Student: Which surface of the target does this minibinder cover?

Tutor: The target is Dabb, from Burkholderia. The binder's three helices cover a helix bearing hydrophobic and charged side chains, plus nearby loops and strands. All structures and binding effects here are computed, with none tested experimentally.

Student: The target sequence is: MSVSGAVKKGVSSLDGQNDSLFYTPFFLGWTRFPVNASERRKGTKCPTGKGFRQIAELTRTGANEVIRHIVMWKLKETAEGATRAQNALKLKDKLEACRGIVPGLLHLEVGLATPGLEATYDVVLVSDFADKAALDAYQVHPVHEDVKKFVSAVRQSRECIDYLVDDAR

The starting binder is: SEEAFDAVLDAFENLAEYNGVDLLDPNDPDAQELLVNMLDYLTLFNRYLKTGRPFSKREQEVTEALNAAMERVERRAEAEAAAQ

This is the structural model for those sequences.
């Protein structure tokens, strides 16, 4: 059996046992790739294993623990020509635009205070990062810098905690 | 296993090549989105391989985002082929 045949069997075998879990991309579309015309393949800028594989190999050595980054803001009653409620929606939109802006930003959730529930803050961000490097890259990213500019104009206060999410080991 | 991780890497490269996507093209937003989600998936998959811990409910969002990004480049490639 060829090496290529063994790889195909290995990926295929992920579906029946421990990988009946739906999060493997192989079973959602891999087997139905149409054969591309050679013209599209002439975009030879495709990572042929040199650049992409080098970057992807770094994921093999990452830390096992996730950093959870939680921030809560109180907003000014009025600011930037808008009410607290209007600015909370704008902040939510700007924070959600940060989804996927850096590798290692694994989860991003924004909550708004719900009428009828106790809330001493107006907006909360709950996010998960693969490691500190991902968190640092996020915090200096231009999309995030836009969020910082807006939030500094509309916030009354900010509280933050970062902590490691325990591994079940 | 190392074989499982390498199989996913191979699948990701094959998907990009088949659809004519340069994953490292800084001027291709679809490629950028696909790359970020592929790397996030590999990070979580490697952790699964090392620890046996399945993706949490939050982490399954990465799989969903990856699938969506893959579908987008597939649709793009099909549209480009049809326009030829």
């Amino acid at each position: 059996m060829s090496v290529s045949g063994a790889v195909k069997k290995g990926v295929s075998s992920l579906d029946g046992q421990n990988d009946s879990l739906f999060y493997t991309p192989f079973f959602l579309g891999w087997t139905r790739f149409p054969v591309n015309a050679s013209e599209r393949r002439k975009g030879t800028k495709c990572p042929t294993g040199k650049g992409f594989r080098q970057i992807a190999e770094l994921t093999r050595t990452g830390a096992n623990e996730v950093i959870r980054h939680i921030v809560m803001w109180k907003l000014k009653e009025t600011a930037e020509g808008a009410t607290r409620a209007q600015n909370a929606l704008k902040l939510k939109d700007k924070l959600e635009a940060c989804r996927g802006i850096v590798p290692g930003l694994l989860h991003l959730e924004v909550g708004l205070a719900t009428p009828g529930l106790e809330a001493t803050y107006d907006v909360v961000l709950v996010s998960d990062f693969a490691d500190k490097a991902a968190l640092d890259a996020y915090q200096v990213h231009p999309v995030h810098e836009d969020v910082k500019k807006f939030v500094s104009a509309v916030r009354q206060s900010r509280e933050c905690i970062d902590y490691l999410v325990d591994d079940a080991r | 296993s190392e074989e499982a991780f390498d199989a996913v890497l191979d699948a990701f490269e094959n998907l990009a090549e088949y659809n004519g996507v340069d994953l490292l093209d800084p001027n291709d937003p679809d490629a950028q989105e696909l790359l970020v989600n592929m790397l996030d998936y590999l990070t979580l998959f490697n952790r699964y391989l090392k620890t046996g811990r399945p993706f949490s409910k939050r982490e399954q969002e990465v799989t969903e985002a990856l699938n969506a990004a893959m579908e987008r480049v597939e649709r793009r490639a099909e549209a480009e082929a049809a326009a030829q």

What's the likely effect of Val36Ile, in the binder's second helix? The valine rests against target Gly100 and Pro103.

Tutor: Likely no real change, so the starting design stays. Isoleucine meets target Val102 and Pro103, apparently trading one nonpolar fit on that loop for another.

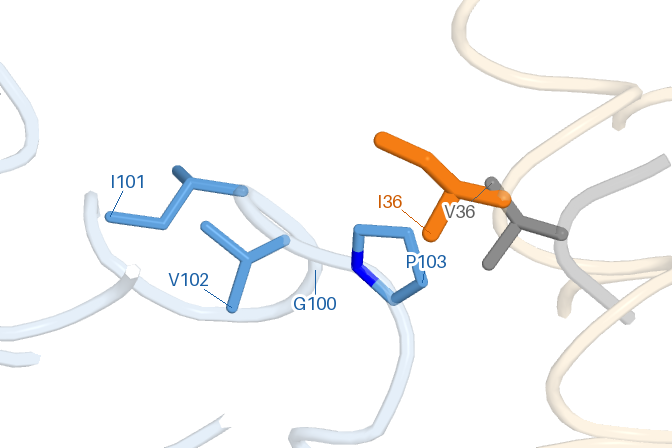
Val36Ile beside target Gly100 to Pro103, with the old side chain gray, the new orange and target residues blue. Here and below, any dashes link polar atoms that lie close in one sampled model; the text counts only contacts that most of the models share.

Student: Should I expect Asn14Asp with Glu61Arg to leave binding intact, or change it? Binder Asn14 has no stable partner, while Glu61, in helix three, hydrogen-bonds to target His107.

Tutor: Expect a change for the worse. Asp14 remains unpartnered, and Arg61 approaches target Arg99. Repulsion is plausible, though neither swap is isolated.

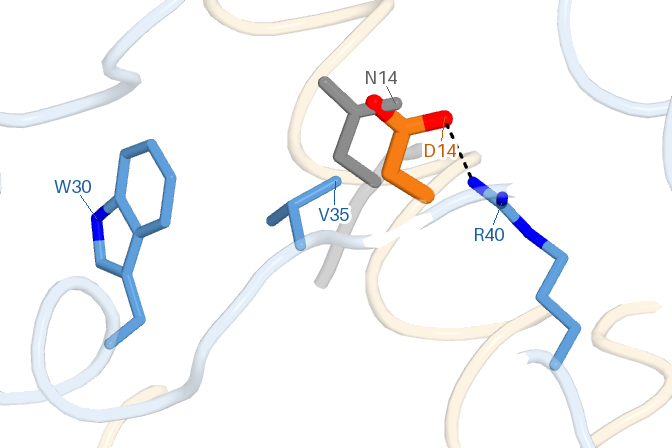
Asn14Asp with target Trp30, Val35 and Arg40.

Student: Is the binder worse after Leu23Met and Leu42Lys? These leucines, in a loop and helix two, touch target Phe52 and Thr59 respectively.

Tutor: Yes, it's predicted to bind far worse, with no reliable placement on the target. Burying lysine's charge could be costly, but methionine may contribute.

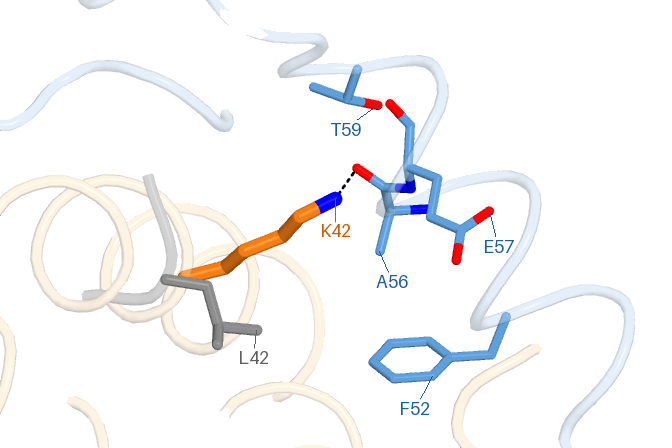
Leu42Lys with target Phe52, Ala56 and Thr59.

Student: What's the likely effect of Leu35Lys, where helix two leans on target Phe52?

Tutor: Likely a gain in binding, making this the best design so far. Lysine still touches Phe52, and the binder shifts, bringing its Leu39 onto that ring and Leu9 onto target Ala56. Lysine's carbon chain may preserve packing while its charged tip reaches water.

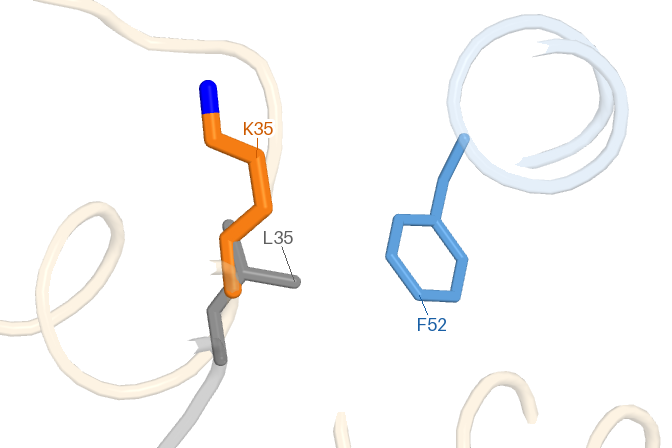
Leu35Lys beside target Phe52.

Student: Should Leu24Arg leave binding intact? This loop leucine lies against target Gly51 and Phe52.

Tutor: Predicted binding falls. Arginine only grazes that patch, and binder Tyr18 and Asn19 lose target Arg41. Leucine's compact hydrocarbon probably fits more snugly.

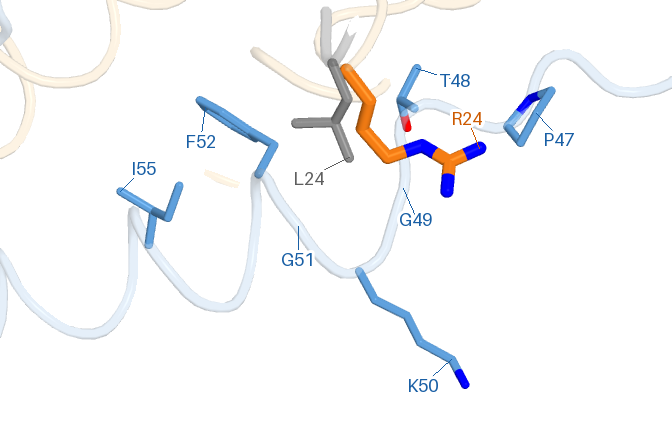
Leu24Arg with target Pro47, Lys50, Gly51 and Phe52.

Student: Is the Leu42Met variant worse than the best design so far? The leucine now just brushes target Ala56 and Thr59.

Tutor: No, it's predicted to bind about the same, and isn't kept. Methionine settles against Thr59, plausibly an equivalent hydrophobic filler, while binder Tyr48 loses target Leu21.

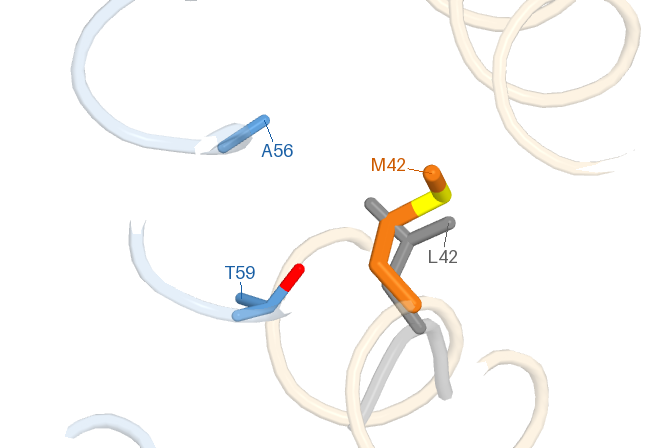
Leu42Met beside target Ala56 and Thr59.

Student: What would Tyr48Leu do? That helix-two tyrosine touches target Leu21 in the best design so far.

Tutor: Likely a large loss in binding, with no convincing bound arrangement. The Leu21 contact hardly explains it, since the previous variant loses that harmlessly. Tyrosine might support the binder's own fold.

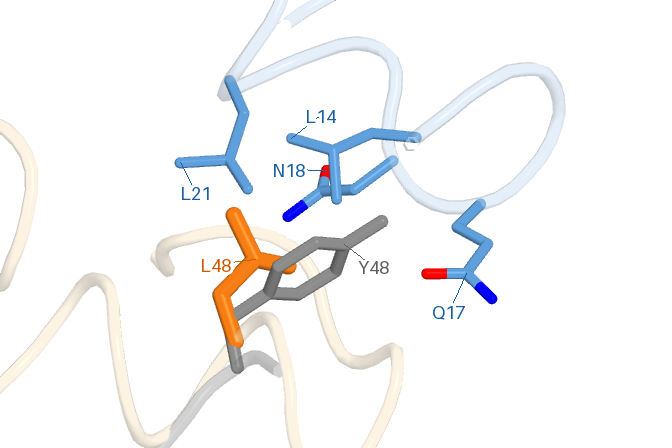
Tyr48Leu, overlaid on the earlier pose, with target Leu14, Gln17, Asn18 and Leu21.

Student: Should I expect Asp40Arg to change binding? From helix two, the aspartate hydrogen-bonds to target Gly104's backbone and touches Leu106.

Tutor: Yes, expect it to become far worse. No dependable complex emerges, perhaps because arginine is too long for such a close approach to the backbone.

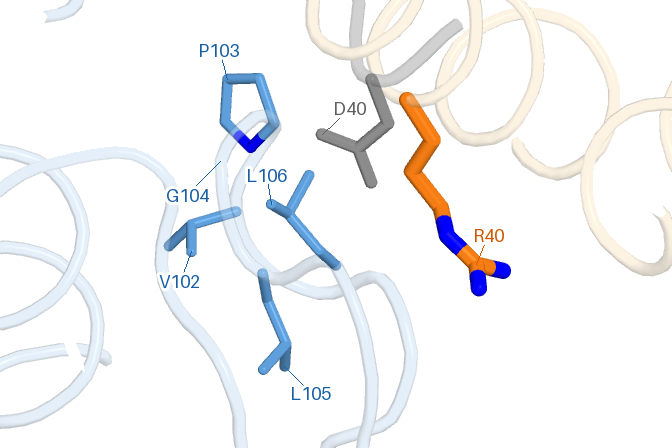
Asp40Arg with target Val102 to Leu106.

Student: Is the binder worse with Asp40Asn at that same backbone contact?

Tutor: No, it's predicted to bind better and becomes the best design so far. Asparagine keeps aspartate's contacts and also bonds to target Leu105's backbone, while binder Glu61 gains a salt bridge to target Arg99. An amide both donates and accepts hydrogen bonds, which probably suits exposed backbone.

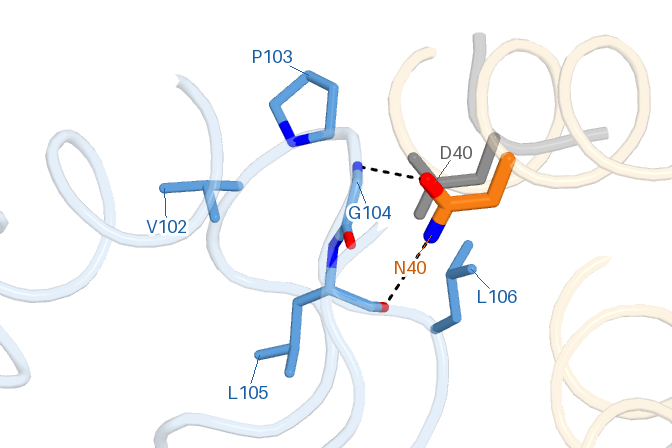
Asp40Asn with target Val102 to Leu106.

Student: What's the likely effect of Leu15Phe, where helix one meets target Trp30?

Tutor: Likely no real change, so leucine stays. Phenylalanine also meets Trp30. Binder Phe12 gains target Phe26, but binder Arg58 loses its salt bridge to target Glu109, possibly cancelling any benefit.

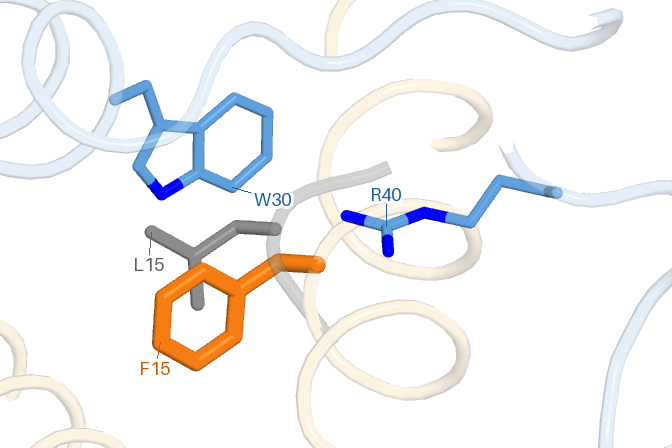
Leu15Phe with target Trp30 and Arg40.

Student: Would Met38Arg leave binding intact? This helix-two methionine sits against target Phe52.

Tutor: It's expected to weaken binding. Arginine still reaches Phe52, but the binder shifts and its Glu61 loses target Arg99 and Leu108. Accommodating a charge here may disturb the wider fit.

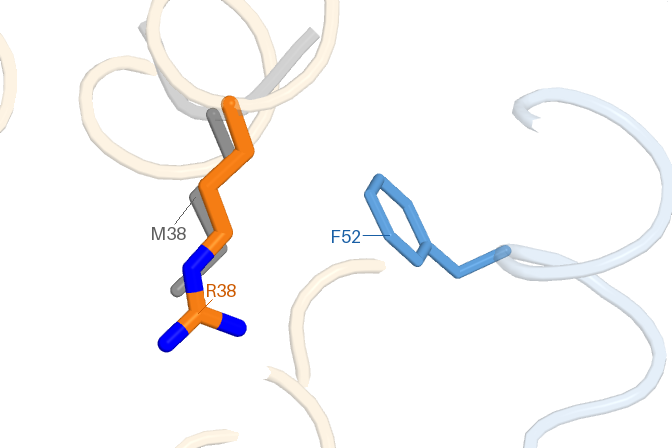
Met38Arg beside target Phe52.

Student: Is the binder worse after Leu23Gly? That loop leucine now touches target Thr48 and Phe52.

Tutor: Yes, modelled binding is worse. Glycine makes no lasting contact, and binder Leu24 and Lys35 lose target Gly51 and Phe52 respectively. Removing the side chain probably costs packing and loosens the loop.

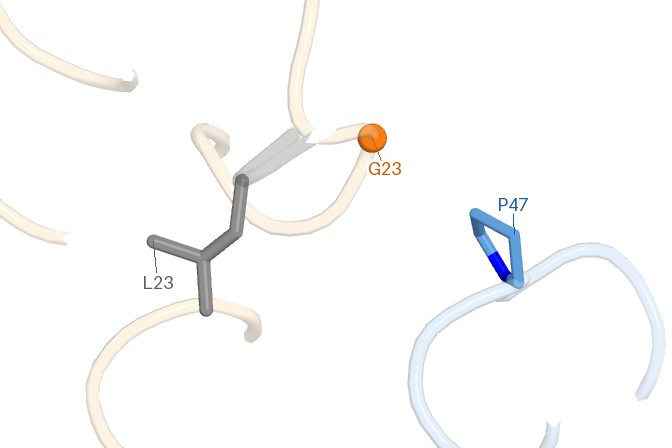
Leu23Gly with target Pro47, the old binder overlaid on the new pose.

Student: What's likely with Phe5Tyr plus Asn40Thr? Phe5, in helix one, lies against target Arg60, and Asn40 engages target Gly104, Leu105 and Leu106.

Tutor: Likely a loss in binding. Tyrosine keeps Arg60 and adds hydrogen bonds to target Thr59 and Ala56's backbone, but threonine retains only the Gly104 bond. Its shorter reach may be responsible, though the swaps aren't separated.

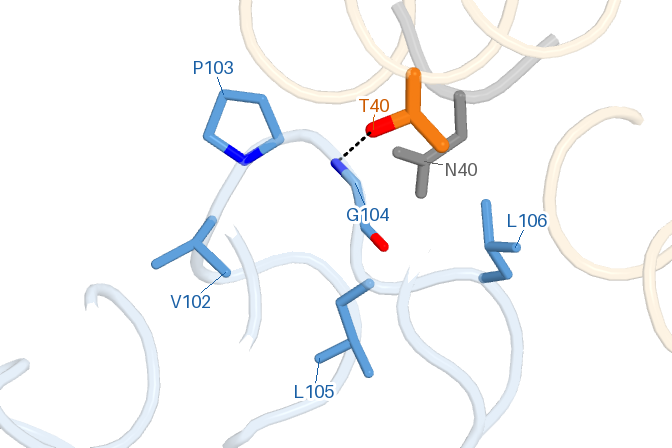
Asn40Thr with target Val102 to Leu106.

Student: Should Val36Ile with Glu61Gln change binding? Val36 now touches target Gly100, Val102 and Pro103. Glu61 pairs with target Arg99 and hydrogen-bonds to His107 and Leu108's backbone.

Tutor: Yes, the prediction improves, giving a new best design so far. Isoleucine adds target Ile101. Glutamine touches His107 and keeps the Leu108 bond, without the salt bridge. Val36Ile alone is neutral in the starting design, so glutamine or the combination may matter, perhaps by seating the binder better along this loop and strand.

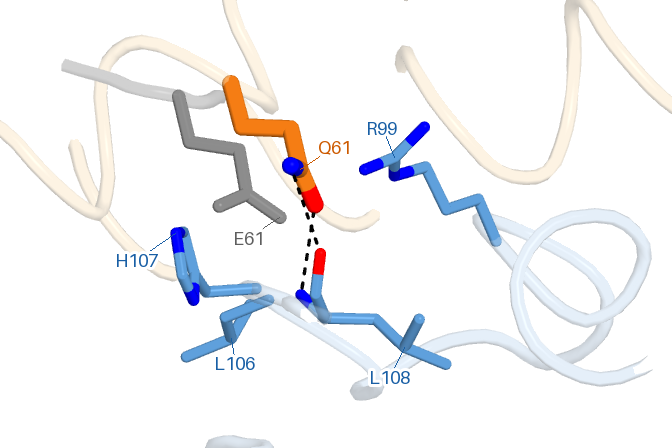
Glu61Gln with target Arg99, Leu106, His107 and Leu108.

Student: Is this design worse after Leu15Phe? The leucine now only skims target Phe33.

Tutor: No, predicted binding is about the same, and leucine stays. Phenylalanine finds no consistent partner, suggesting this position contributes little.

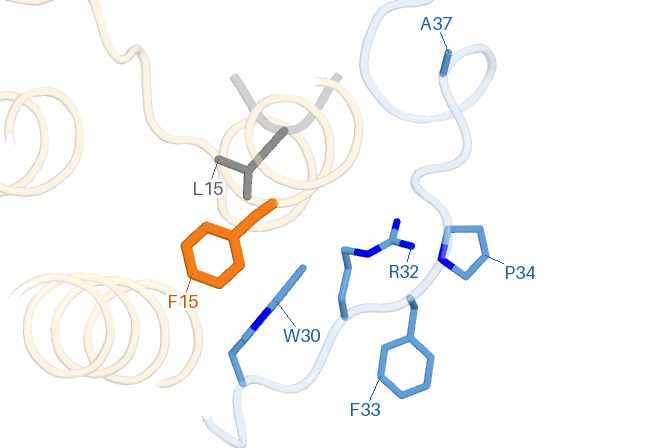
Leu15Phe with target Trp30, Phe33 and Pro34.

Student: What's the likely effect of Asn46Asp? This helix-two asparagine rests on target Arg60 and hydrogen-bonds to its backbone.

Tutor: Likely no real change, so it isn't kept. Aspartate still touches Arg60 but loses the bond. New contacts, including binder Leu39 with target Thr59, may compensate.

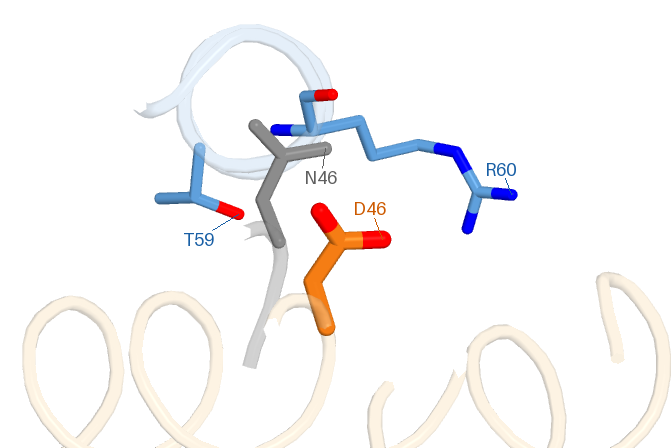
Asn46Asp beside target Thr59 and Arg60.

Student: Which design comes out best overall?

Tutor: The one carrying Leu35Lys, Val36Ile, Asp40Asn and Glu61Gln. It's predicted to bind far better than the start, with a confidently modelled interface.

Its sequence is: SEEAFDAVLDAFENLAEYNGVDLLDPNDPDAQELKINMLNYLTLFNRYLKTGRPFSKREQQVTEALNAAMERVERRAEAEAAAQ

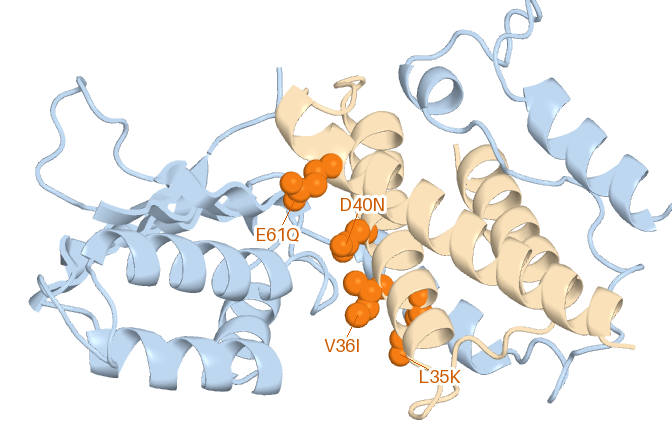
The final complex, with the target pale blue, the binder pale orange and changed side chains as orange spheres.

Student: So what does this target want from a binder?

Tutor: The predictions favor hydrophobic cover for target Phe52 from binder Leu23, Leu24, Met38 and Leu39, with lysine at 35. Along target Gly100 to Leu108, they favor a branched hydrophobic residue at binder position 36, asparagine at 40 for backbone hydrogen bonds, and glutamine at 61, at least alongside Ile36. Binder Asp6, Asp10 and Glu13 supply salt bridges to target Arg60 and Arg53, though no swap tests them.

They also favor keeping binder Tyr48 and a nonpolar residue at 42, and avoiding glycine at 23 and arginine at 24, 38 and especially 40.